User: The target is a DUF5071 domain-containing protein from Alphaproteobacteria. Where does this 76-residue minibinder sit on it?

Target: MTQEAVSRLCRIVPVLSDQLGPAQLDAAVRLLDALVHPLSSDDIRALMRLLPREGDLAHGLNWTILHAIEASPDWPLWDTLEDRESERVRIFLVRLANDGCHPPWERGEG

Starting binder: MSVLELIERAARRLAEEDPENRELLEALVSVIRRERDGNRAIYEVSPRLPALVLFRIVERAKRDGGVESSSVMAYL

Backbone model:
């Protein structure tokens, strides 16, 4: 079950980007400020889909989402991090590695 | 100049311009300077900064050193 703020955010912006209009940006900021922490696994999965795929910072909102995800006790969700062709996945993996966390498939499971 | 050095420079300059976020920006500079023990201390400070401030750090780092946004995102 995803929380209301996450569901609403996904509805108004299918993907966050630097090209959001001012009204969309304002709505996204308000919904991100309304997030209830810690995020559930369902919240994490939904928010990861909103992250830009390449080079786009979404006016900095990508960090709001990254930080909220990483603060959850359910993180890391390794099954969300299998597609290394995704820039967002690679960023999470580098950040996890910098924090000393490595995926199970690198530790001999795969 | 490394990505971390570019982030440190940007944070120092923004601290001079943004009194509301000065304390956190100075904390970020401080942990970057001590980060030789790992990146964990940076990840304890960066989430406390407003997203717009983090975005401005990237803009300055890209301008000053030509680095990619994703390289900066790996540290903040």
């Amino acid at each position: 079950m995803t929380q209301e703020a996450v569901s609403r955010l996904c509805r108004i912006v299918p993907v966050l980007s630097d090209q959001l209009g001012p009204a969309q940006l304002d709505a996204a900021v308000r919904l991100l400020d309304a997030l209830v922490h810690p995020l559930s696994s369902d919240d994490i999965r939904a928010l990861m889909r909103l992250l830009p795929r390449e080079g786009d910072l979404a006016h900095g909102l990508n960090w709001t989402i990254l930080h909220a995800i990483e603060a959850s006790p359910d993180w890391p969700l390794w099954d969300t991090l299998e597609d290394r062709e995704s820039e967002r996945v690679r960023i999470f993996l580098v950040r996890l590695a910098n924090d000393g966390c490595h995926p199970p498939w690198e530790r001999g499971e795969g | 100049m490394s990505v971390l050095e570019l982030i440190e420079r940007a944070a120092r300059r923004l601290a001079e311009e943004d009194p509301e976020n000065r304390e956190l920006l100075e904390a970020l500079v401080s942990v970057i300077r001590r980060e030789r023990d790992g990146n964990r201390a940076i990840y304890e400070v960066s989430p406390r900064l407003p997203a717009l401030v983090l975005f401005r750090i990237v803009e300055r780092a890209k301008r000053d050193g030509g680095v990619e946004s994703s390289s900066v995102m790996a540290y903040l």

Model: The site is mostly helical, including target Trp63, His67, Ile91 and Asn98, with loop residues Asp18, Leu57, His59 and Gly60 alongside. Binder helices 3, 4 and 5 face it. All structures and binding outcomes here are computed, not measured. Each design is compared with the baseline, the best so far.

User: What happens with binder Asn39 to Gln, Leu52 to Asn and Leu54 to Ala?

Model: The design ranks far lower, with no reliable pose. In the baseline, Asn39 hydrogen-bonds to target Asn98, Leu54 rests on target Trp63, and Leu52 has no steady target contact. Stripping hydrophobic side chains from helix 4 may hurt both interface and fold.

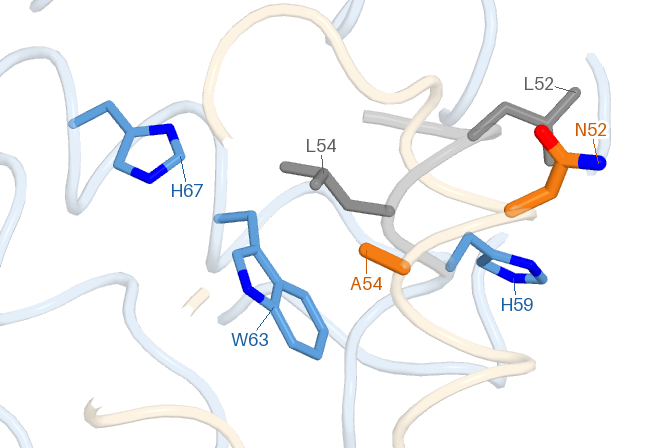
Leu54 to Ala and Leu52 to Asn, old side chains gray and new orange, with target His59, Trp63 and His67 in blue. The close-ups each come from a single predicted structure, whose polar contacts are dashed; the text counts only contacts that most of the models share.

User: And Pro47 to Gln, Val58 to Ile and Ser70 to Tyr?

Model: Computed binding goes down. Positions 47 and 58 keep their partners, and Tyr70 on helix 5 adds target Arg90 to Glu87 and Ile91. Binder Arg40 loses its hydrogen bond to target Asp99's backbone, so the added bulk may shift the fit.

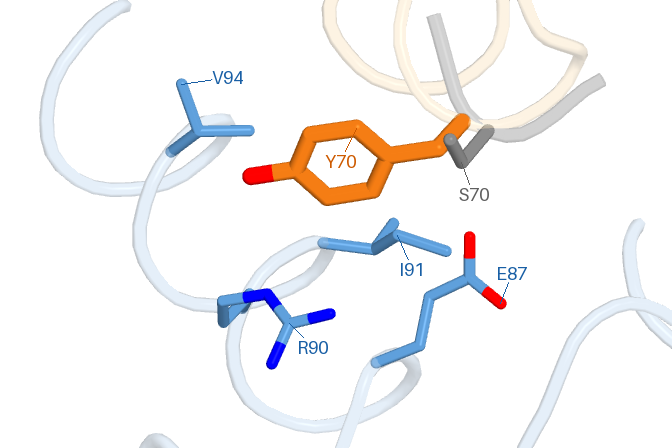
Ser70 to Tyr, with target Glu87, Arg90 and Ile91.

User: What about Arg9 to Glu and Leu54 to Arg?

Model: This underperforms in silico and has no dependable placement. Arg9, on helix 1, makes no steady target contact in the baseline. The likelier problem is a charge replacing the leucine against target Trp63.

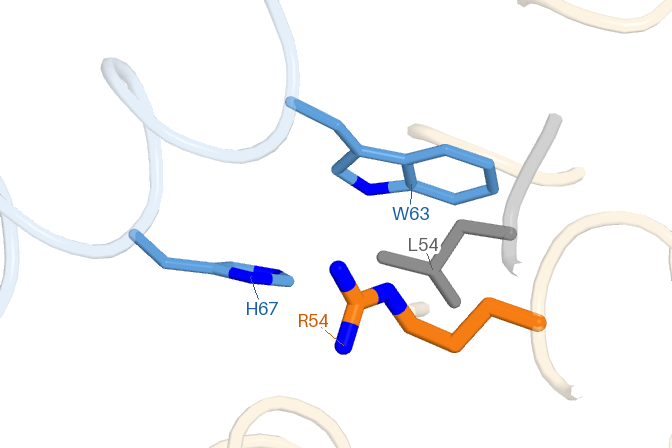
Leu54 to Arg, with target Trp63 and His67.

User: Leu52 to Ile, Leu54 to Met and Met73 to Gly?

Model: It ranks lower. Ile52 stays off the target, and Met54 reaches target His67 as well as Trp63. Gly73 keeps the backbone hydrogen bond to target Arg95 but gives up methionine's packing against Leu57, Asn62, Trp63 and Ile91, probably leaving a hollow.

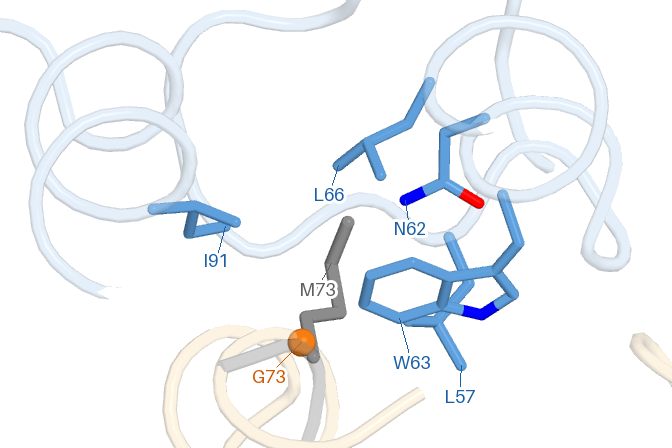
Met73 to Gly, with target Leu57, Asn62, Trp63 and Ile91.

User: How do Asn39 to Tyr, Pro47 to Lys and Met73 to Leu fare?

Model: Computed binding goes up, and all three replacements enter the baseline. Tyr39 lies against target Asn98 without the old hydrogen bond, Lys47 still meets His67, and Leu73 keeps methionine's hydrophobic partners. Binder Tyr43 switches its hydrogen bond from target Asn98 to Glu70, while binder Ala74's backbone bonds to Asn98. Removing proline may let helix 3 settle differently, though no replacement is isolated.

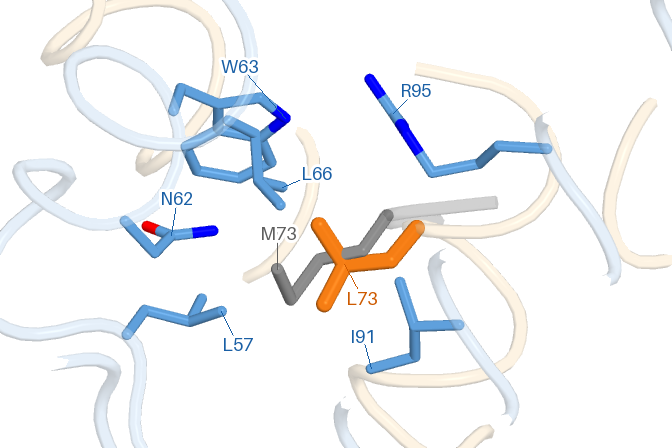
Met73 to Leu, with target Leu57, Trp63, Ile91 and Arg95.

User: Arg40 to Pro, Leu54 to Arg and Phe55 to Arg?

Model: The design ranks far lower and cannot be placed with confidence. It removes the arginine that salt-bridges target Asp99, and puts charges where hydrophobic side chains cover target Trp63 and Leu57. Proline may also distort helix 3.

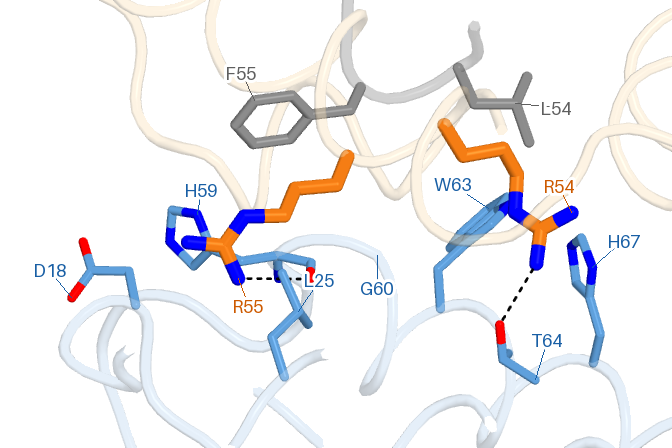
Phe55 to Arg and Leu54 to Arg, with target Asp18, His59 and Trp63.

User: What of Lys47 to Pro with Phe55 to Glu?

Model: That pair underperforms in silico. Glu55 keeps target His59 but loses Leu57 and Gly60, and sits near Asp18, where like charges probably repel. Pro47 still touches target His67, while binder Tyr43's hydrogen bond returns from target Glu70 to Asn98.

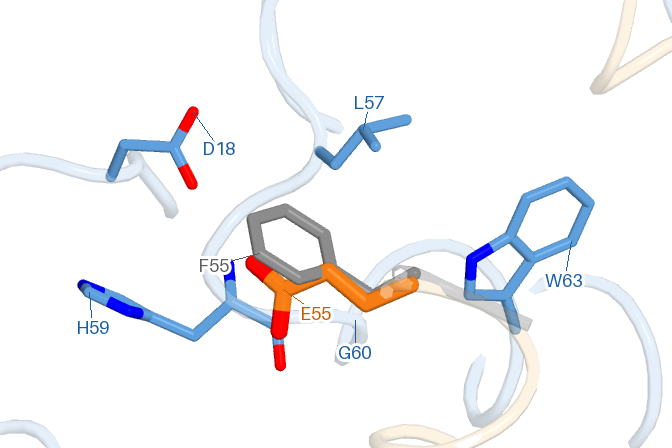
Phe55 to Glu, with target Asp18, Leu57 and His59.

User: Ala51 to Ser and Val58 to Ile?

Model: Computed binding goes down sharply. Ser51 on helix 4 stays against target Gly60 and adds hydrogen bonds to its backbone and to Thr64, while Ile58 keeps target Leu57 and Trp63. These contacts don't explain the drop; crowding or the cost of burying a hydroxyl might.

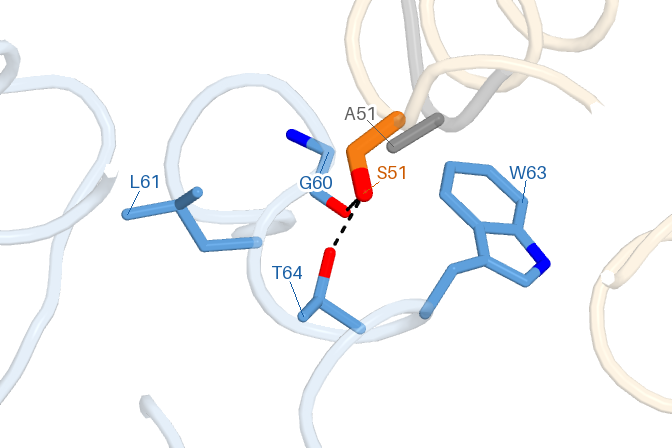
Ala51 to Ser, with target Gly60 and Thr64.

User: How about Leu54 to Ala and Phe55 to Leu?

Model: This design ranks lower. Ala54 still touches target Trp63, but binder Val58 no longer does, and Leu55 loses target Gly60. The smaller side chains probably cover this patch less fully.

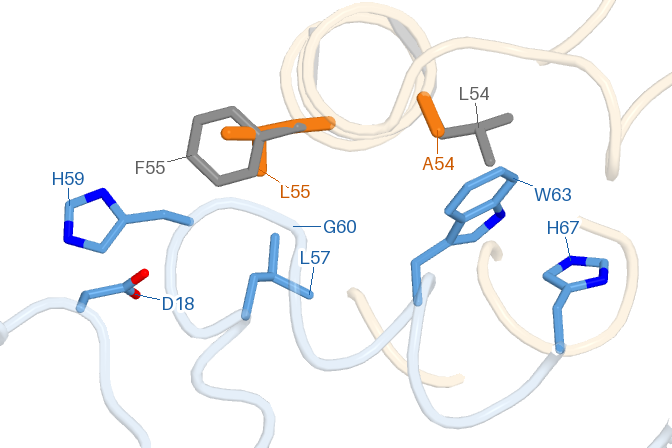
Phe55 to Leu and Leu54 to Ala, with target Leu57, Gly60 and Trp63.

User: Tyr39 to Pro, Ala51 to Asp and Leu73 to Met?

Model: It underperforms heavily in silico, and no trustworthy pose emerges. Methionine fits at 73 in the starting binder, so suspicion falls on proline in helix 3 or on aspartate where alanine nestles against target Gly60.

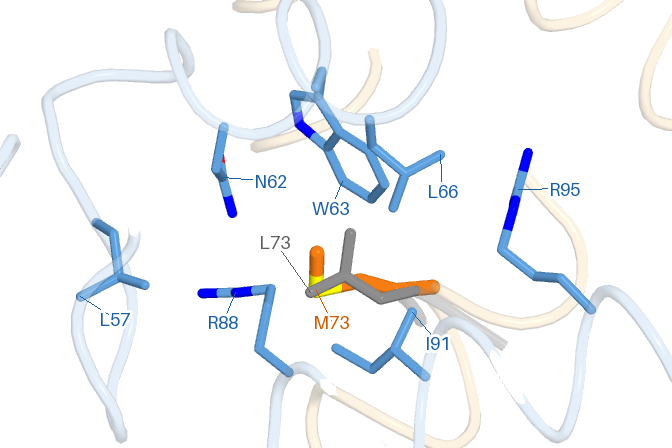
Leu73 to Met, with target Leu57, Trp63 and Ile91.

User: And Val58 to Leu with Ser69 to Met?

Model: The ranking is about level, so the baseline stays. Leu58 has valine's partners, target Leu57 and Trp63. Met69 on helix 5 keeps target Leu57 and adds Gly55, with no evident net benefit.

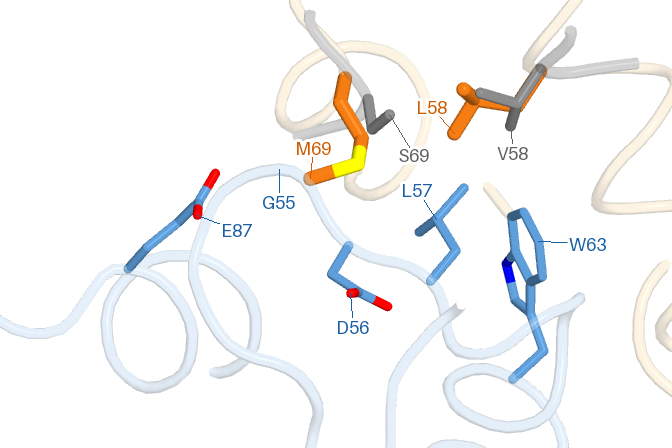
Ser69 to Met and Val58 to Leu, with target Gly55, Leu57 and Trp63.

User: Tyr39 to Phe and Phe55 to Tyr?

Model: Computed binding is essentially unchanged, and the baseline stands. Phe39 touches target Asp99 as well as Asn98. Tyr55 preserves the ring's loop contacts and hydrogen-bonds to target Asp18, which may only repay the cost of shedding water.

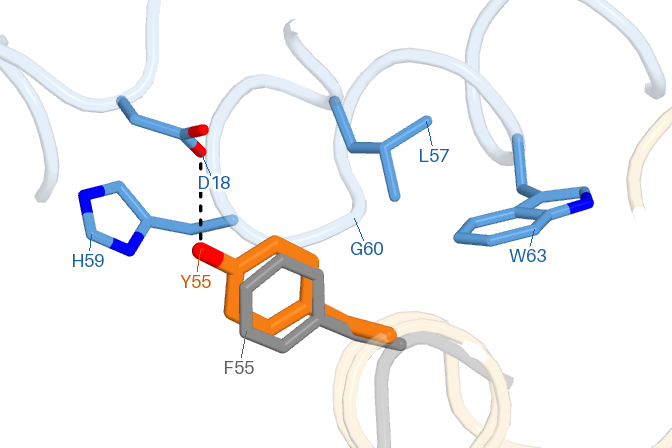
Phe55 to Tyr, with target Asp18, Leu57, His59 and Gly60.

User: What about Phe55 to Tyr with Ser70 to Ala?

Model: This outperforms the baseline in silico and replaces it. Tyr55 again bonds to target Asp18, and Ala70, like serine, touches target Ile91. A methyl group may suit that hydrophobic neighbor better than a hydroxyl, though neither replacement appears alone.

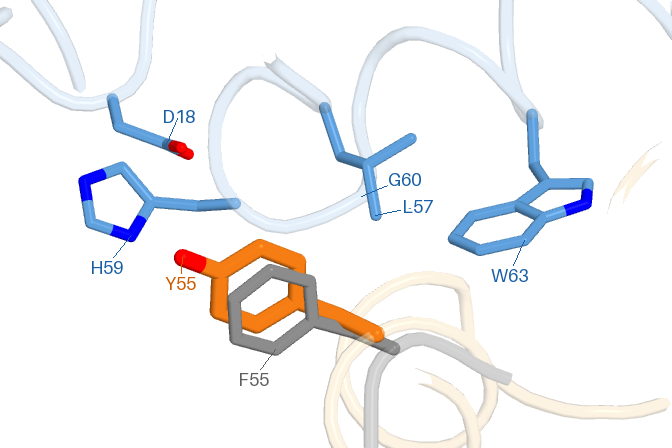
Phe55 to Tyr, with target Asp18, His59 and Trp63.

User: Tyr39 to Asn, Ala70 to Val and Ala74 to Trp?

Model: The design ranks far lower. Asn39 regains its hydrogen bond to target Asn98, Val70 adds target Glu87, and Trp74 keeps alanine's partners, target Val94 and Asn98. Binder Tyr43 and Tyr55 lose packing against target His67 and Asp18, respectively, suggesting that bulk on helix 5 displaces the other helices.

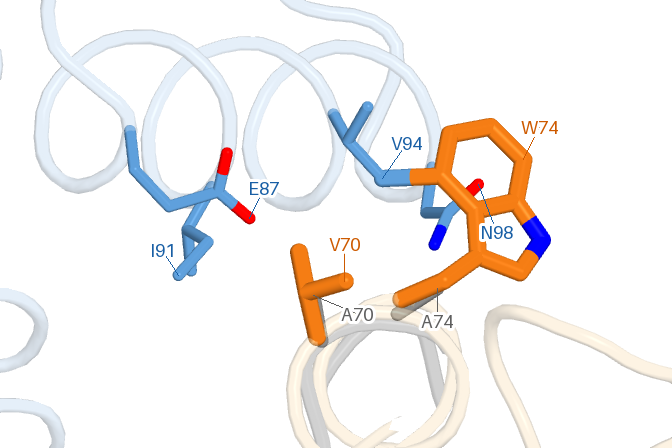
Ala74 to Trp and Ala70 to Val, with target Glu87, Ile91, Val94 and Asn98.

User: Tyr43 to Val and Leu73 to Phe?

Model: Computed binding goes down steeply. Val43 only grazes target His67 and Glu70, losing tyrosine's hydrogen bond to the latter. Phe73 trades target Leu57 for Asn62 and Leu66, and binder Ala74 loses its backbone bond to target Asn98. Either shortened reach at 43 or a rigid ring at 73 could be responsible.

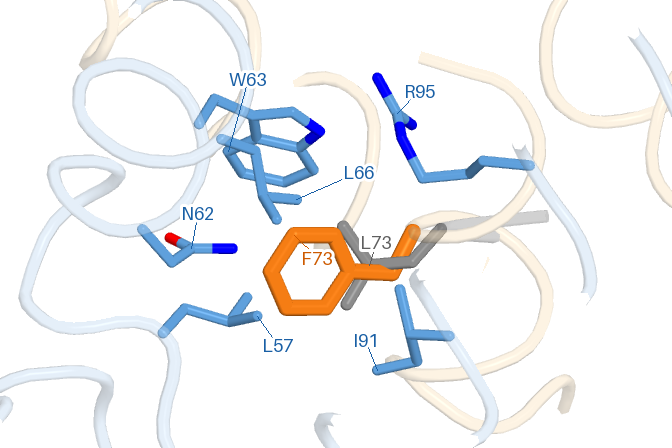
Leu73 to Phe, with target Leu57, Asn62, Trp63 and Leu66.

User: How do Arg40 to Tyr, Leu54 to Tyr and Tyr55 to Phe do?

Model: They underperform by a wide margin in silico, leaving the pose uncertain. The groups that bond to target Asp99 and Asp18 are gone, and Tyr54 may be too large beside target Trp63.

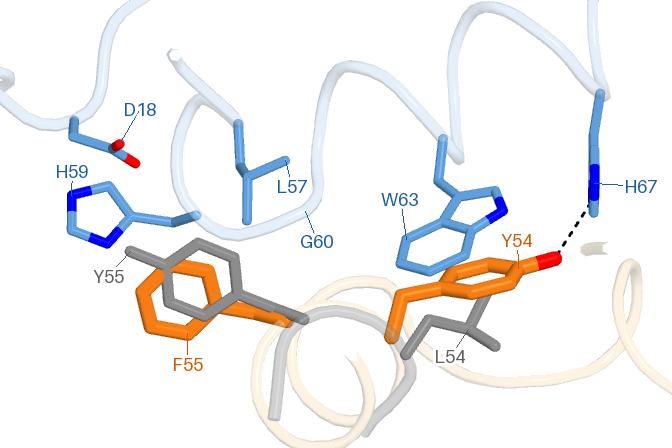
Tyr55 to Phe and Leu54 to Tyr, with target Asp18, Trp63 and His67.

User: Leu54 to Trp and Val58 to Trp?

Model: This ranks far lower, without a convincing pose. Both positions already meet target Trp63 in the baseline, so two indole rings probably overfill the space.

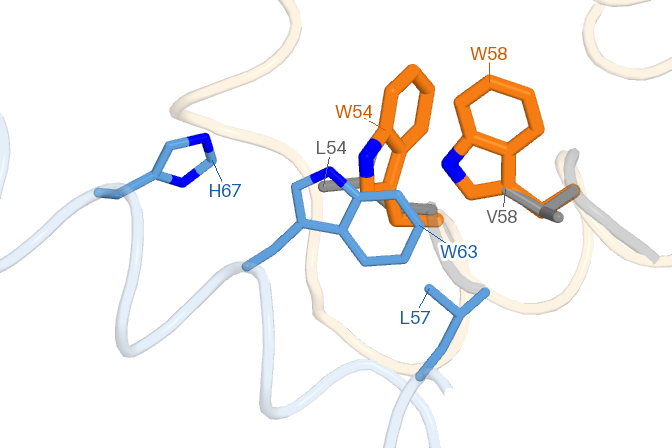
Val58 to Trp and Leu54 to Trp, laid onto the earlier design's pose, with target Leu57, Trp63 and His67.

User: And Val58 to Ala with Leu73 to Met?

Model: Computed binding goes up, and both replacements are kept. Ala58 leaves target Leu57 but retains Trp63, while Met73 adds target Asn62 to leucine's contacts. Binder Ser69 now hydrogen-bonds to target Gly55's backbone and binder Leu76 meets Trp63, although Tyr55 loses its bond to Asp18. A smaller residue at 58 may let helix 5 and its flexible methionine settle closer.

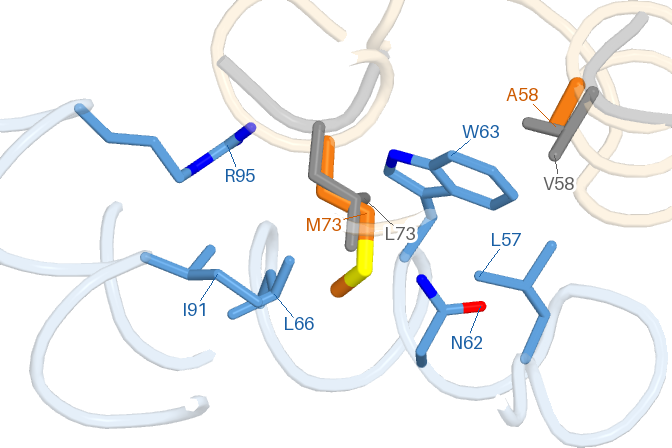
Leu73 to Met and Val58 to Ala, with target Leu57, Asn62 and Trp63.

User: Which design is best overall, and what does this target want?

Model: That last design is best. It ranks far higher than the start, has a confidently predicted interface, and differs by carrying Tyr39, Lys47, Tyr55, Ala58 and Ala70.

Final binder: MSVLELIERAARRLAEEDPENRELLEALVSVIRRERDGYRAIYEVSKRLPALVLYRIAERAKRDGGVESASVMAYL

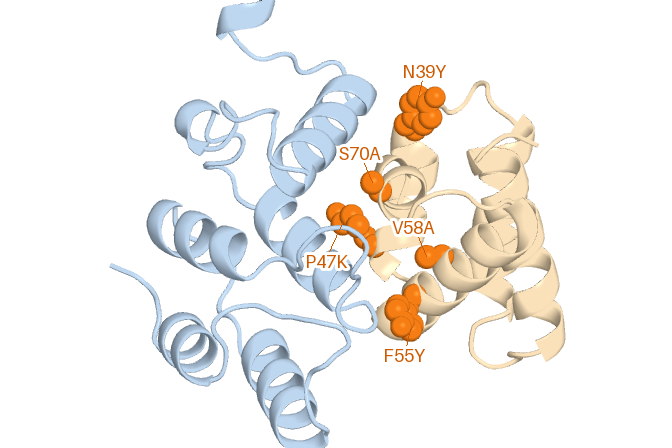
The final complex, target pale blue and binder pale orange, with side chains that differ from the start as orange spheres.

The predictions favor fitted hydrophobic cover for target Leu57, Trp63 and Ile91: leucine at binder position 54, methionine or leucine at 73, and tyrosine or phenylalanine at 55 against the target loop. Around these they favor small side chains, with alanine at 51, 58, 70 and 74. On helix 3, the best design pairs Arg40 with target Asp99 and Tyr43 with Glu70, while Tyr39 and Lys47 rest against Asn98 and His67.

Because replacements come in groups, these preferences are inferences. The predictions argue against charge at 51, 54 or 55, large rings at 54, 58, 73 or 74, proline in helix 3, and trimming 43, 54 or 73 to a small residue. They favor a close fit over simply adding contacts or hydrogen bonds.